# Antibody substitutions against the response regulator DivK

The target is the polar-differentiation response regulator DivK from Rubripirellula.

Target sequence: MNLLLIDDNSDKFTPQFDSPDFSTVPESAIATLIALDECEEQQLHTHGAHRLAEYPVDRPWVLCIDDDAEFLHGLKLKLQQRGYDVVRAHEGEEGYKFAFKFNPVMILLDLHMPHTTGEEVLAQLRQHPDTSRIPVVIMTGLNEHGLELRMHSLGAHQVFRKPVPLDALADAVDHYLNNA

Starting antibody Fv, numbered sequentially along each chain: VH: DVQLQESGPSLVKPSQTLSLTCSVTGDSIAGKLYSWIRKFPGNRLEYMGYVVDGSSGGYNPSLKSRISITRDTSKNQYYLDLNSVTTEDTATYYCANGPLDYWGQGTLVTVSA VL: DIVLTQSPATLSVTPGNSVSLSCRASQSVSNHLHWYQQKSHESPRLLIKFAKTLESGIPSRFSGSGSGTDFTLSINSVETEDFGMYFCQQINDNYLTFGGGTKLEIK

Folding the sequences together gives this model.
């Protein structure tokens, strides 16, 4: 699945590359990404005749990275109910590219993903000046000793153990964006 | 503008329990991880352990039988208890946040008969 | 357990000269190696995270390099405010450890 309209013509993003200044990404590119995510939600197998809606960009947007599409569906609906736009990534590398290129106000990040783990994503985010301050909340089914120490040491703002109520995740987003 | 401050006794006798408090201002400790670290004479640092909401925490194996780290969210405080101290526990004790980018000023505790 | 060995234990330098401090890990820690400074009567301060990423507010005369087991902190043109202790710390393990430290002092 590739949600990038501003092309990522097979270039790999690495944390050590020269960092483009994504603070100048056009508002329409972010709005297009949000609209495509919304299109995917409503019409997963529809091609062609959809229009990219002109999406207002006056709401903060949150990136949710998890390989569990059903969980991400519910999480997106809950966050939209709270007034946030949402973009979903189903793989760690995709999620990192979205964060790096489009700079979300917050990331909700699963650790259990094939290929690129959430721990690797968090480490990559913290190594680059453009992404190193994005608030990250971890969602994990892992129950290994020392996991919370490792995640918080890498700069995670909070760690939730799955199963986690969607309201608890939404409350955390509210806390870090509205009350912090 | 998170600030941390350690408090507690500056002198403890061998075999007693060393008890310290870390007071946090500028943010709530709920859901967050805080750690205790100590610096010995001779400038060696030792990570002691941590606690976070909903977790029993984790401890340095060398201290595991003697250490307890607890918290009181209503007071926004973390606590260190180190049992059965010896003169080798003489050190400056620090509390710090999860990434270790905010530290308290430290408190010197001397263990002496 | 991963052991971090710092060398030299003490490094004497005249202000204006450049220095390098070494940290060696007993096992690979990838790039999950961080550097702290502690001046007299102060708390430790994070300088560099992930081997080479400068923390906000840290002067550009500080830099870090290395990966795996061998890491270097470099100070280009040491200033009088730079004297003190330097520690490396690793986070690539479920257990945090510090190096023994290097004391940087005026020659």
């Amino acid at each position: 699945m590739n949600l990038l309209l501003i092309d990522d013509n097979s270039d790999k993003f690495t944390p050590q590359f020269d960092s483009p200044d994504f603070s100048t990404v056009p508002e329409s590119a972010i709005a297009t990404l949000i609209a495509l995510d919304e299109c995917e939600e409503q019409q997963l197998h529809t091609h062609g005749a959809h229009r990219l809606a002109e999406y207002p960009v006056d709401r903060p947007w949150v990136l949710c990275i998890d390989d569990d599409a059903e969980f991400l569906h519910g999480l997106k609906l809950k966050l939209q109910q709270r007034g946030y736009d949402v973009v979903r990534a189903h793989e760690g590398e995709e999620g990192y590219k979205f964060a790096f290129k489009f700079n979300p106000v917050m990331i909700l990040l699963d650790l259990h993903m094939p290929h690129t783990t959430g721990e690797e994503v968090l480490a990559q985010l913290r190594q680059h000046p453009d992404t190193s301050r994005i608030p990250v909340v971890i969602m994990t089914g892992l129950n290994e000793h020392g996991l919370e120490l490792r995640m918080h040491s890498l700069g995670a703002h909070q760690v939730f153990r799955k199963p986690v109520p969607l309201d608890a995740l939404a409350d955390a987003v509210d806390h870090y964006l509205n009350n912090a | 503008d998170v600030q941390l401050q350690e408090s507690g006794p500056s002198l403890v006798k061998p075999s007693q329990t060393l008890s310290l408090t870390c007071s946090v201002t500028g943010d709530s400790i709920a859901g967050k991880l805080y750690s205790w670290i100590r610096k010995f004479p001779g400038n060696r640092l030792e990570y002691m352990g941590y606690v976070v909401d909903g977790s029993s925490g984790g401890y340095n194996p060398s201290l595991k039988s003697r250490i307890s780290i607890t918290r009181d969210t209503s007071k926004n405080q973390y606590y260190l208890d180190l049992n059965s101290v010896t003169t080798e526990d003489t050190a400056t004790y620090y509390c710090a946040n999860g990434p270790l980018d905010y530290w308290g000023q430290g408190t010197l505790v001397t263990v002496s008969a | 357990d991963i052991v971090l060995t710092q060398s030299p234990a003490t490094l004497s330098v005249t202000p204006g000269n450049s220095v390098s401090l070494s940290c060696r890990a007993s096992q690979s820690v990838s790039n999950h190696l961080h550097w702290y400074q502690q001046k007299s009567h102060e708390s430790p301060r994070l300088l560099i995270k992930f081997a080479k990423t400068l923390e906000s507010g840290i002067p550009s005369r500080f830099s870090g390099s290395g990966s795996g087991t061998d890491f270097t902190l470099s100070i280009n043109s040491v200033e009088t405010e730079d004297f003190g202790m330097y520690f490396c710390q690793q986070i690539n393990d479920n257990y945090l450890t510090f190096g023994g430290g290097t004391k940087l002092e005026i020659k």

Every structure and outcome here is a computational prediction, and none comes from an experiment.

## VH Y50F, VL N31G and VL K49R

The first variant changes Y to F at VH position 50, N to G at VL position 31 and K to R at VL position 49. Predicted affinity falls sharply.

VH F50 still rests against target L149, and the VL framework position 49 stays peripheral. VL G31, however, lacks the amide that hydrogen-bonded to target Q127, a plausible cost. The starting design remains the current lead.

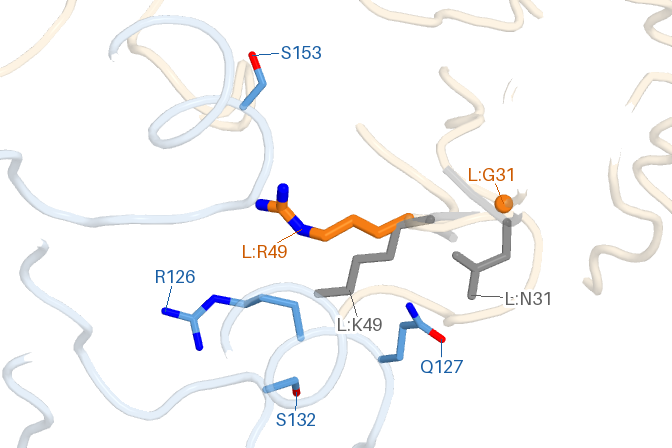
VL substitutions K49R and N31G near target R126, Q127, S132 and S153, with old side chains gray, new ones orange and target residues blue. Here and below, any dashes link polar atoms that lie close in one sampled model; the text counts only contacts that most of the models share.

## VH Y50F, VH S55G and VH P99F

Three VH substitutions come next: Y to F at position 50, S to G at 55 and P to F at 99. The variant is expected to be a much weaker binder and is dropped.

It has no reliable modelled placement, so its contacts cannot be read. VH P99 in CDR-H3 lies close to target H152, S153 and G155, where a phenyl ring may not fit.

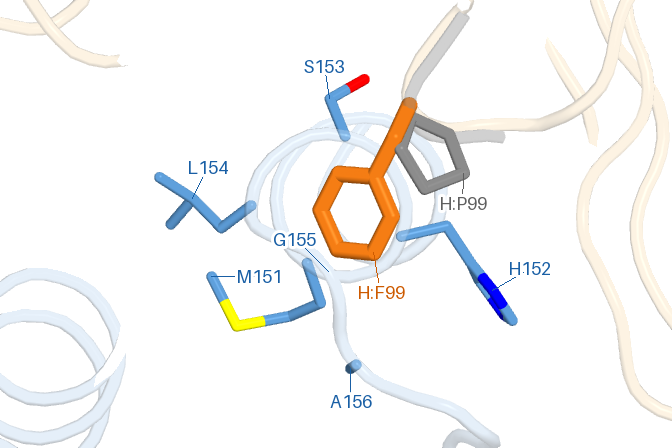
VH P99F overlaid on the earlier design's pose, near target H152, S153 and G155.

## VH K32P, VH S35N and VL T53L

This variant takes K to P at VH position 32, S to N at VH position 35 and T to L at VL position 53. The modelled interface deteriorates badly, and the current lead stands.

The docking is too uncertain to interpret. The substitutions remove VH K32, which lay against target Y176, and the VL T53 hydroxyl, which could bond to the backbone of target Q127. Proline may also distort CDR-H1.

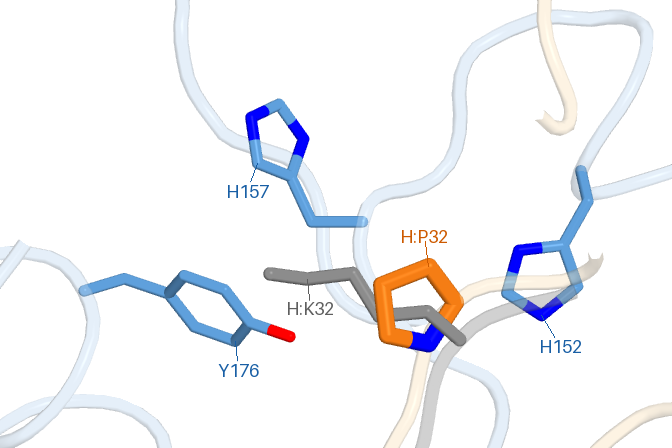
VH K32P overlaid on the earlier design's pose, near target H152, H157 and Y176.

## VL H32Y and VL Y95W

In VL, H becomes Y at position 32 and Y becomes W at position 95. Predicted affinity rises.

VL H32 in CDR-L1 only grazed the target. The longer tyrosine hydrogen-bonds to target E119 and lies against R150 and L154. In CDR-L3, VL W95 reaches target L149, which the old tyrosine did not steadily contact. Both larger rings probably bury more nonpolar surface, and both carry forward in the new lead.

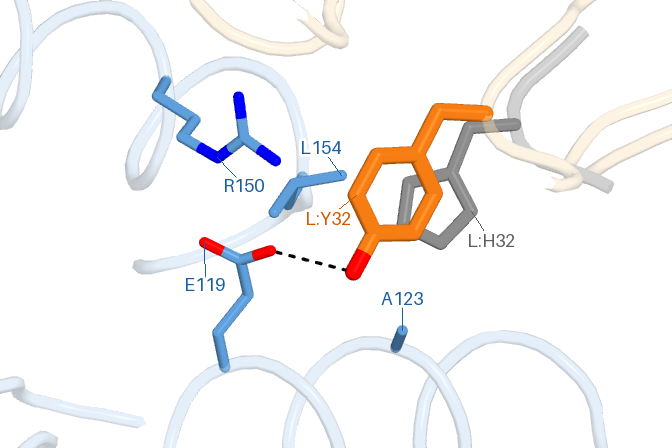
VL H32Y with target E119, A123, R150 and L154.

## VH G31Y, VH K32G, VH D53Y and VH P99S

Four VH positions change: G to Y at 31, K to G at 32, D to Y at 53 and P to S at 99. The modelled interaction gets stronger.

Where glycine offered little, VH Y31 nestles against target Q158, A172, H175 and Y176. VH G32 trades lysine's contact with target Y176 for a backbone hydrogen bond to Q158, and VH D27 gains one to target H175. In CDR-H2, VH Y53 covers target Q158 and F160, where aspartate made no lasting contact. VH S99 stays marginal.

Aromatic rings seem to suit this ring-rich patch, though no substitution is tested alone. All four join the current lead.

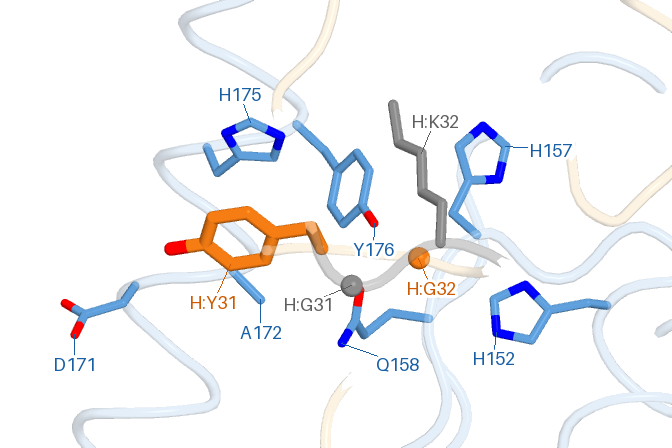
VH G31Y and K32G with target Q158, A172, H175 and Y176.

## VH Y53M, VH G98S, VL F50Y and VL D93Q

The substitutions are Y to M at VH position 53, G to S at VH position 98, F to Y at VL position 50 and D to Q at VL position 93. This variant is expected to be a weaker binder and is set aside.

VH S98 adds a hydrogen bond to target H152, and VL Y50 adds one to the backbone of target L154. But VH M53 and VH Y31 both lose target Q158, and VL L96 loses target L149. The new bonds apparently do not repay the lost packing.

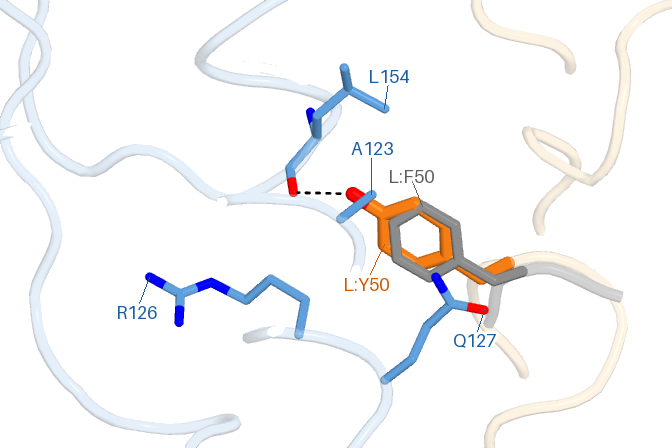
VL F50Y with target A123, R126, Q127 and L154.

## VH Y31E, VL S56R and VL L96F

Here Y becomes E at VH position 31, S becomes R at VL position 56 and L becomes F at VL position 96. Predicted affinity falls steeply, leaving the current lead in place.

VH E31 hydrogen-bonds to target H175 but surrenders the ring's broad contact, and the bonds from VH D27 and G32 disappear. VL R56 loses serine's bond to target R133, perhaps through charge repulsion. VL F96 adds contact with target S153, seemingly too little to compensate.

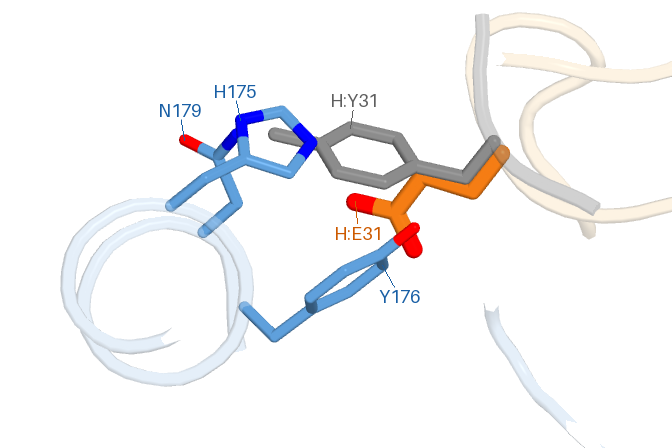
VH Y31E near target H175, Y176 and N179, with the old binder overlaid on the new pose.

## VL S30R and VL D93S

With S to R at VL position 30 and D to S at VL position 93, predicted affinity is essentially unchanged.

VL R30 forms a salt bridge with target E119, while VL N92 loses its hydrogen bond to target R150. These may cancel, or an exposed ion pair may be worth little in water. Neither substitution is kept.

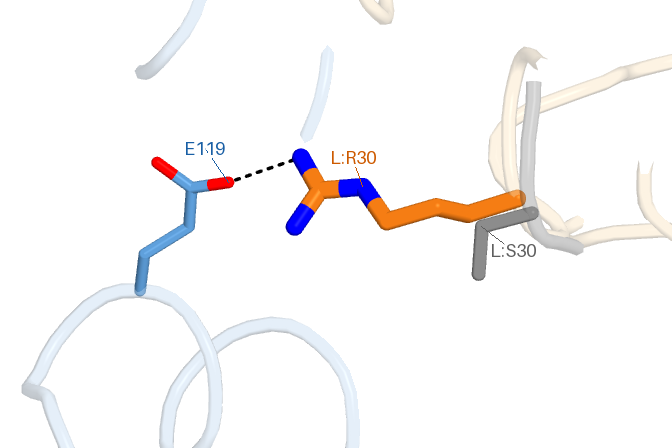
VL S30R with target E119.

## VH Y31H and VH Y53R

In VH, Y changes to H at position 31 and Y to R at position 53. The modelled interaction gets weaker, so both tyrosines stay.

VH H31 makes hydrogen bonds to target Q158 and Y176 but no longer packs against A172 or Y176. VH R53 only brushes target Q158 and F160. Polar side chains look like poor replacements for the broad rings.

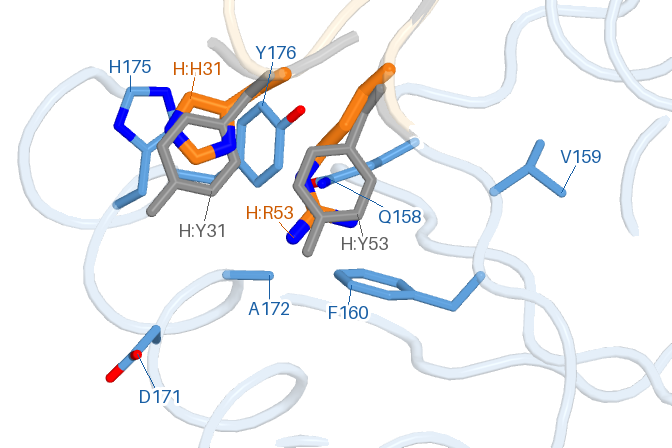
VH Y31H and Y53R with target Q158, F160, A172, H175 and Y176.

## VH G32E and VH S99I

This variant swaps G to E at VH position 32 and S to I at VH position 99. The modelled interface deteriorates greatly, and the pair is discarded.

VH I99 gains contact with target S153, but VH E32 merely skims target H157 and Y176 and loses the backbone bond to Q158. VH D27 lets go of target H175, and VH Y31 of target A172. A side chain at VH 32 may prevent CDR-H1 from sitting close.

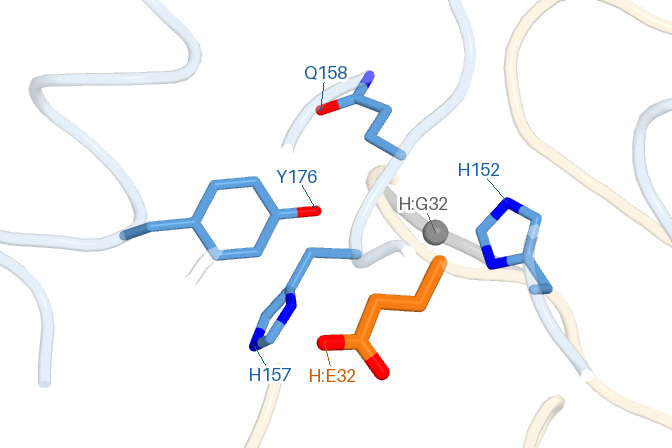
VH G32E with target H152, H157, Q158 and Y176.

## VH G32K, VL K52S and VL D93S

G returns to K at VH position 32, alongside K to S at VL position 52 and D to S at VL position 93. Predicted affinity falls, and the current lead holds.

Neither VL position makes much contact. VH K32 leans on target H157 and Y176, but the Q158 bond goes, and VH Y31 loses target A172 and Y176. Similar disruption with either charge suggests that size is the problem.

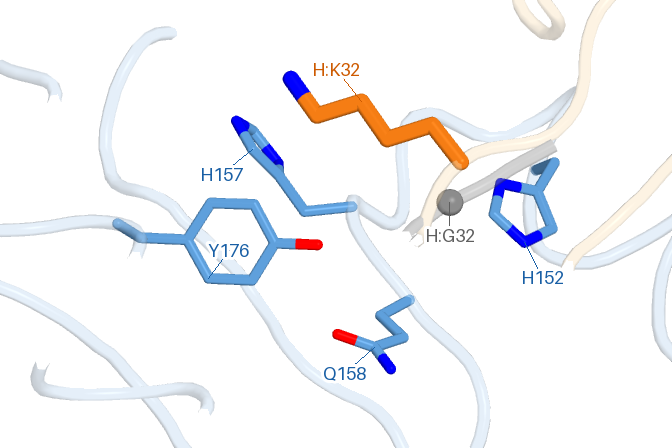
VH G32K with target H152, H157, Q158 and Y176.

## VH G54D, VL I91A and VL D93A

Next come G to D at VH position 54, I to A at VL position 91 and D to A at VL position 93. The modelled interface improves.

VH D54 forms a salt bridge with target R161, where glycine had no stable contact. VL A91 still touches target L154 despite its smaller size, and VL A93 stays peripheral. VH Y50 gains a hydrogen bond to target E148, while VH Y31 loses its packing against target Q158.

The charge pair is an appealing explanation, but trimming VL 91 may also let the loops settle. All three substitutions enter the current lead.

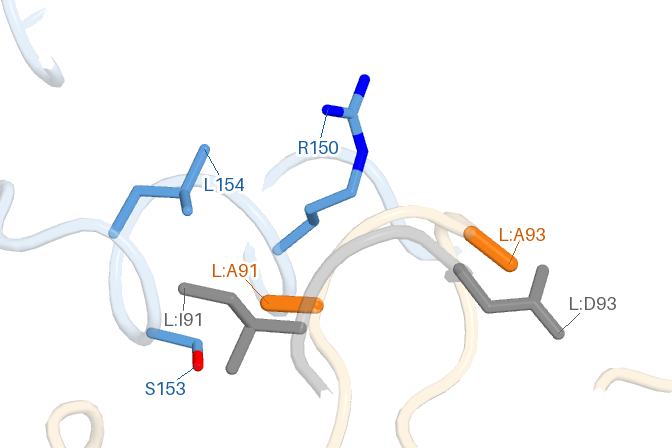
VL I91A and D93A with target R150, S153 and L154.

## VH G32L and VL F50T

G becomes L at VH position 32, and F becomes T at VL position 50. The variant is expected to be a far weaker binder and is not kept.

VL F50 in CDR-L2 spans target A123, R126, Q127 and L154, and the short threonine holds none of them. VH L32 touches target Y176 but loses glycine's backbone bonds to Q158 and Y176, while VH Y31 again slips off target A172. Either change could be costly.

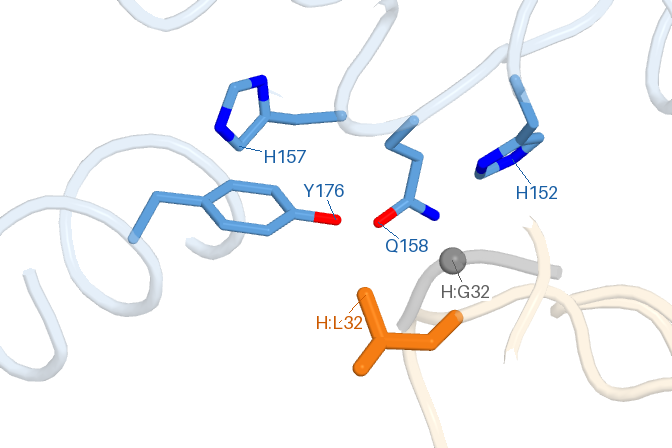
VH G32L with target H152, H157, Q158 and Y176.

## VH Y31S, VH G98L, VL Y32M and VL L96Y

This variant combines Y to S at VH position 31, G to L at VH position 98, Y to M at VL position 32 and L to Y at VL position 96. The modelled interaction gets much weaker, so the current lead stays.

The antibody docks differently, which blurs individual effects. VH S31 contacts target N179 instead of A172, H175 and Y176, and VL M32 lacks the hydroxyl that bonded to target E119. VH L98 presses against target L149 and H152, possibly forcing the shift, while VL Y96 keeps leucine's partners.

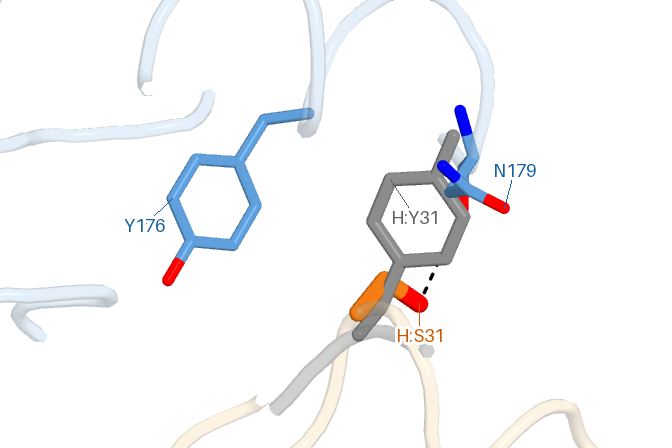
VH Y31S near target Y176 and N179, with the old binder overlaid on the new pose.

## VH Y31N, VH Y53D and VH D54G

In VH, Y changes to N at position 31, Y to D at 53 and D to G at 54. Predicted affinity falls a long way, and the variant is dropped.

VH N31 and D53 form hydrogen bonds to target H175 and Q158, respectively. But the ring contacts with target A172, Y176 and F160 vanish, along with the R161 salt bridge and the VH G32 backbone bonds. Small polar groups again seem unable to replace buried rings.

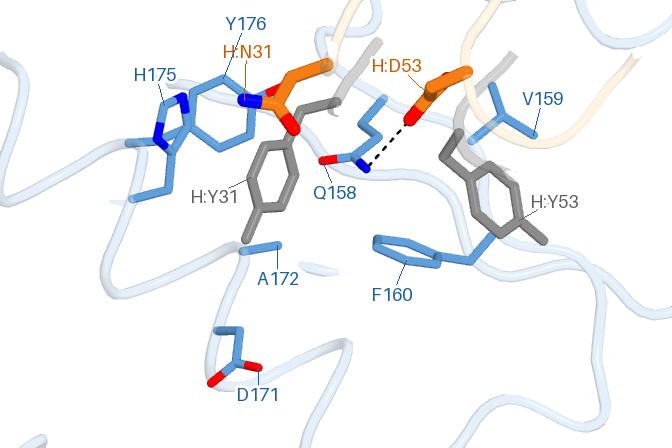
VH Y31N and Y53D with target Q158, F160, A172, H175 and Y176.

## What the predictions favor

The best design carries Y31, G32, Y53, D54 and S99 in VH, and Y32, A91, A93 and W95 in VL. Its interface is confidently modelled, and it is expected to be a much stronger binder than the starting antibody.

Final sequence: VH: DVQLQESGPSLVKPSQTLSLTCSVTGDSIAYGLYSWIRKFPGNRLEYMGYVVYDSSGGYNPSLKSRISITRDTSKNQYYLDLNSVTTEDTATYYCANGSLDYWGQGTLVTVSA VL: DIVLTQSPATLSVTPGNSVSLSCRASQSVSNYLHWYQQKSHESPRLLIKFAKTLESGIPSRFSGSGSGTDFTLSINSVETEDFGMYFCQQANANWLTFGGGTKLEIK

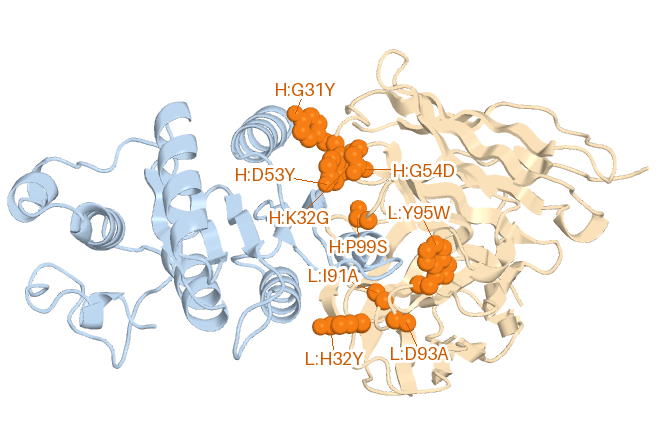
The final complex, with the target pale blue, the binder pale orange and side chains that differ from the start as orange spheres.

Because substitutions always came in groups, each preference is an inference. On the VH side, the predictions favor tyrosine at 31 against target A172, H175 and Y176, and glycine at 32 so the backbone can bond to target Q158. They favor another tyrosine at 53 over target F160, with an acid at 54 facing R161.

In the middle, target L149 suits a nonpolar surround of VH L33, VH Y50, VL W95 and VL L96. Target L154 and its neighbors suit aromatic rings at VL 32 and 50, with VL Y32 bonding to target E119 and VL N31 to target Q127. Alanine suffices at VL 91.

The predictions argue against a side chain at VH 32, bulk at VH 98 or 99, and giving up well-packed rings for extra hydrogen bonds.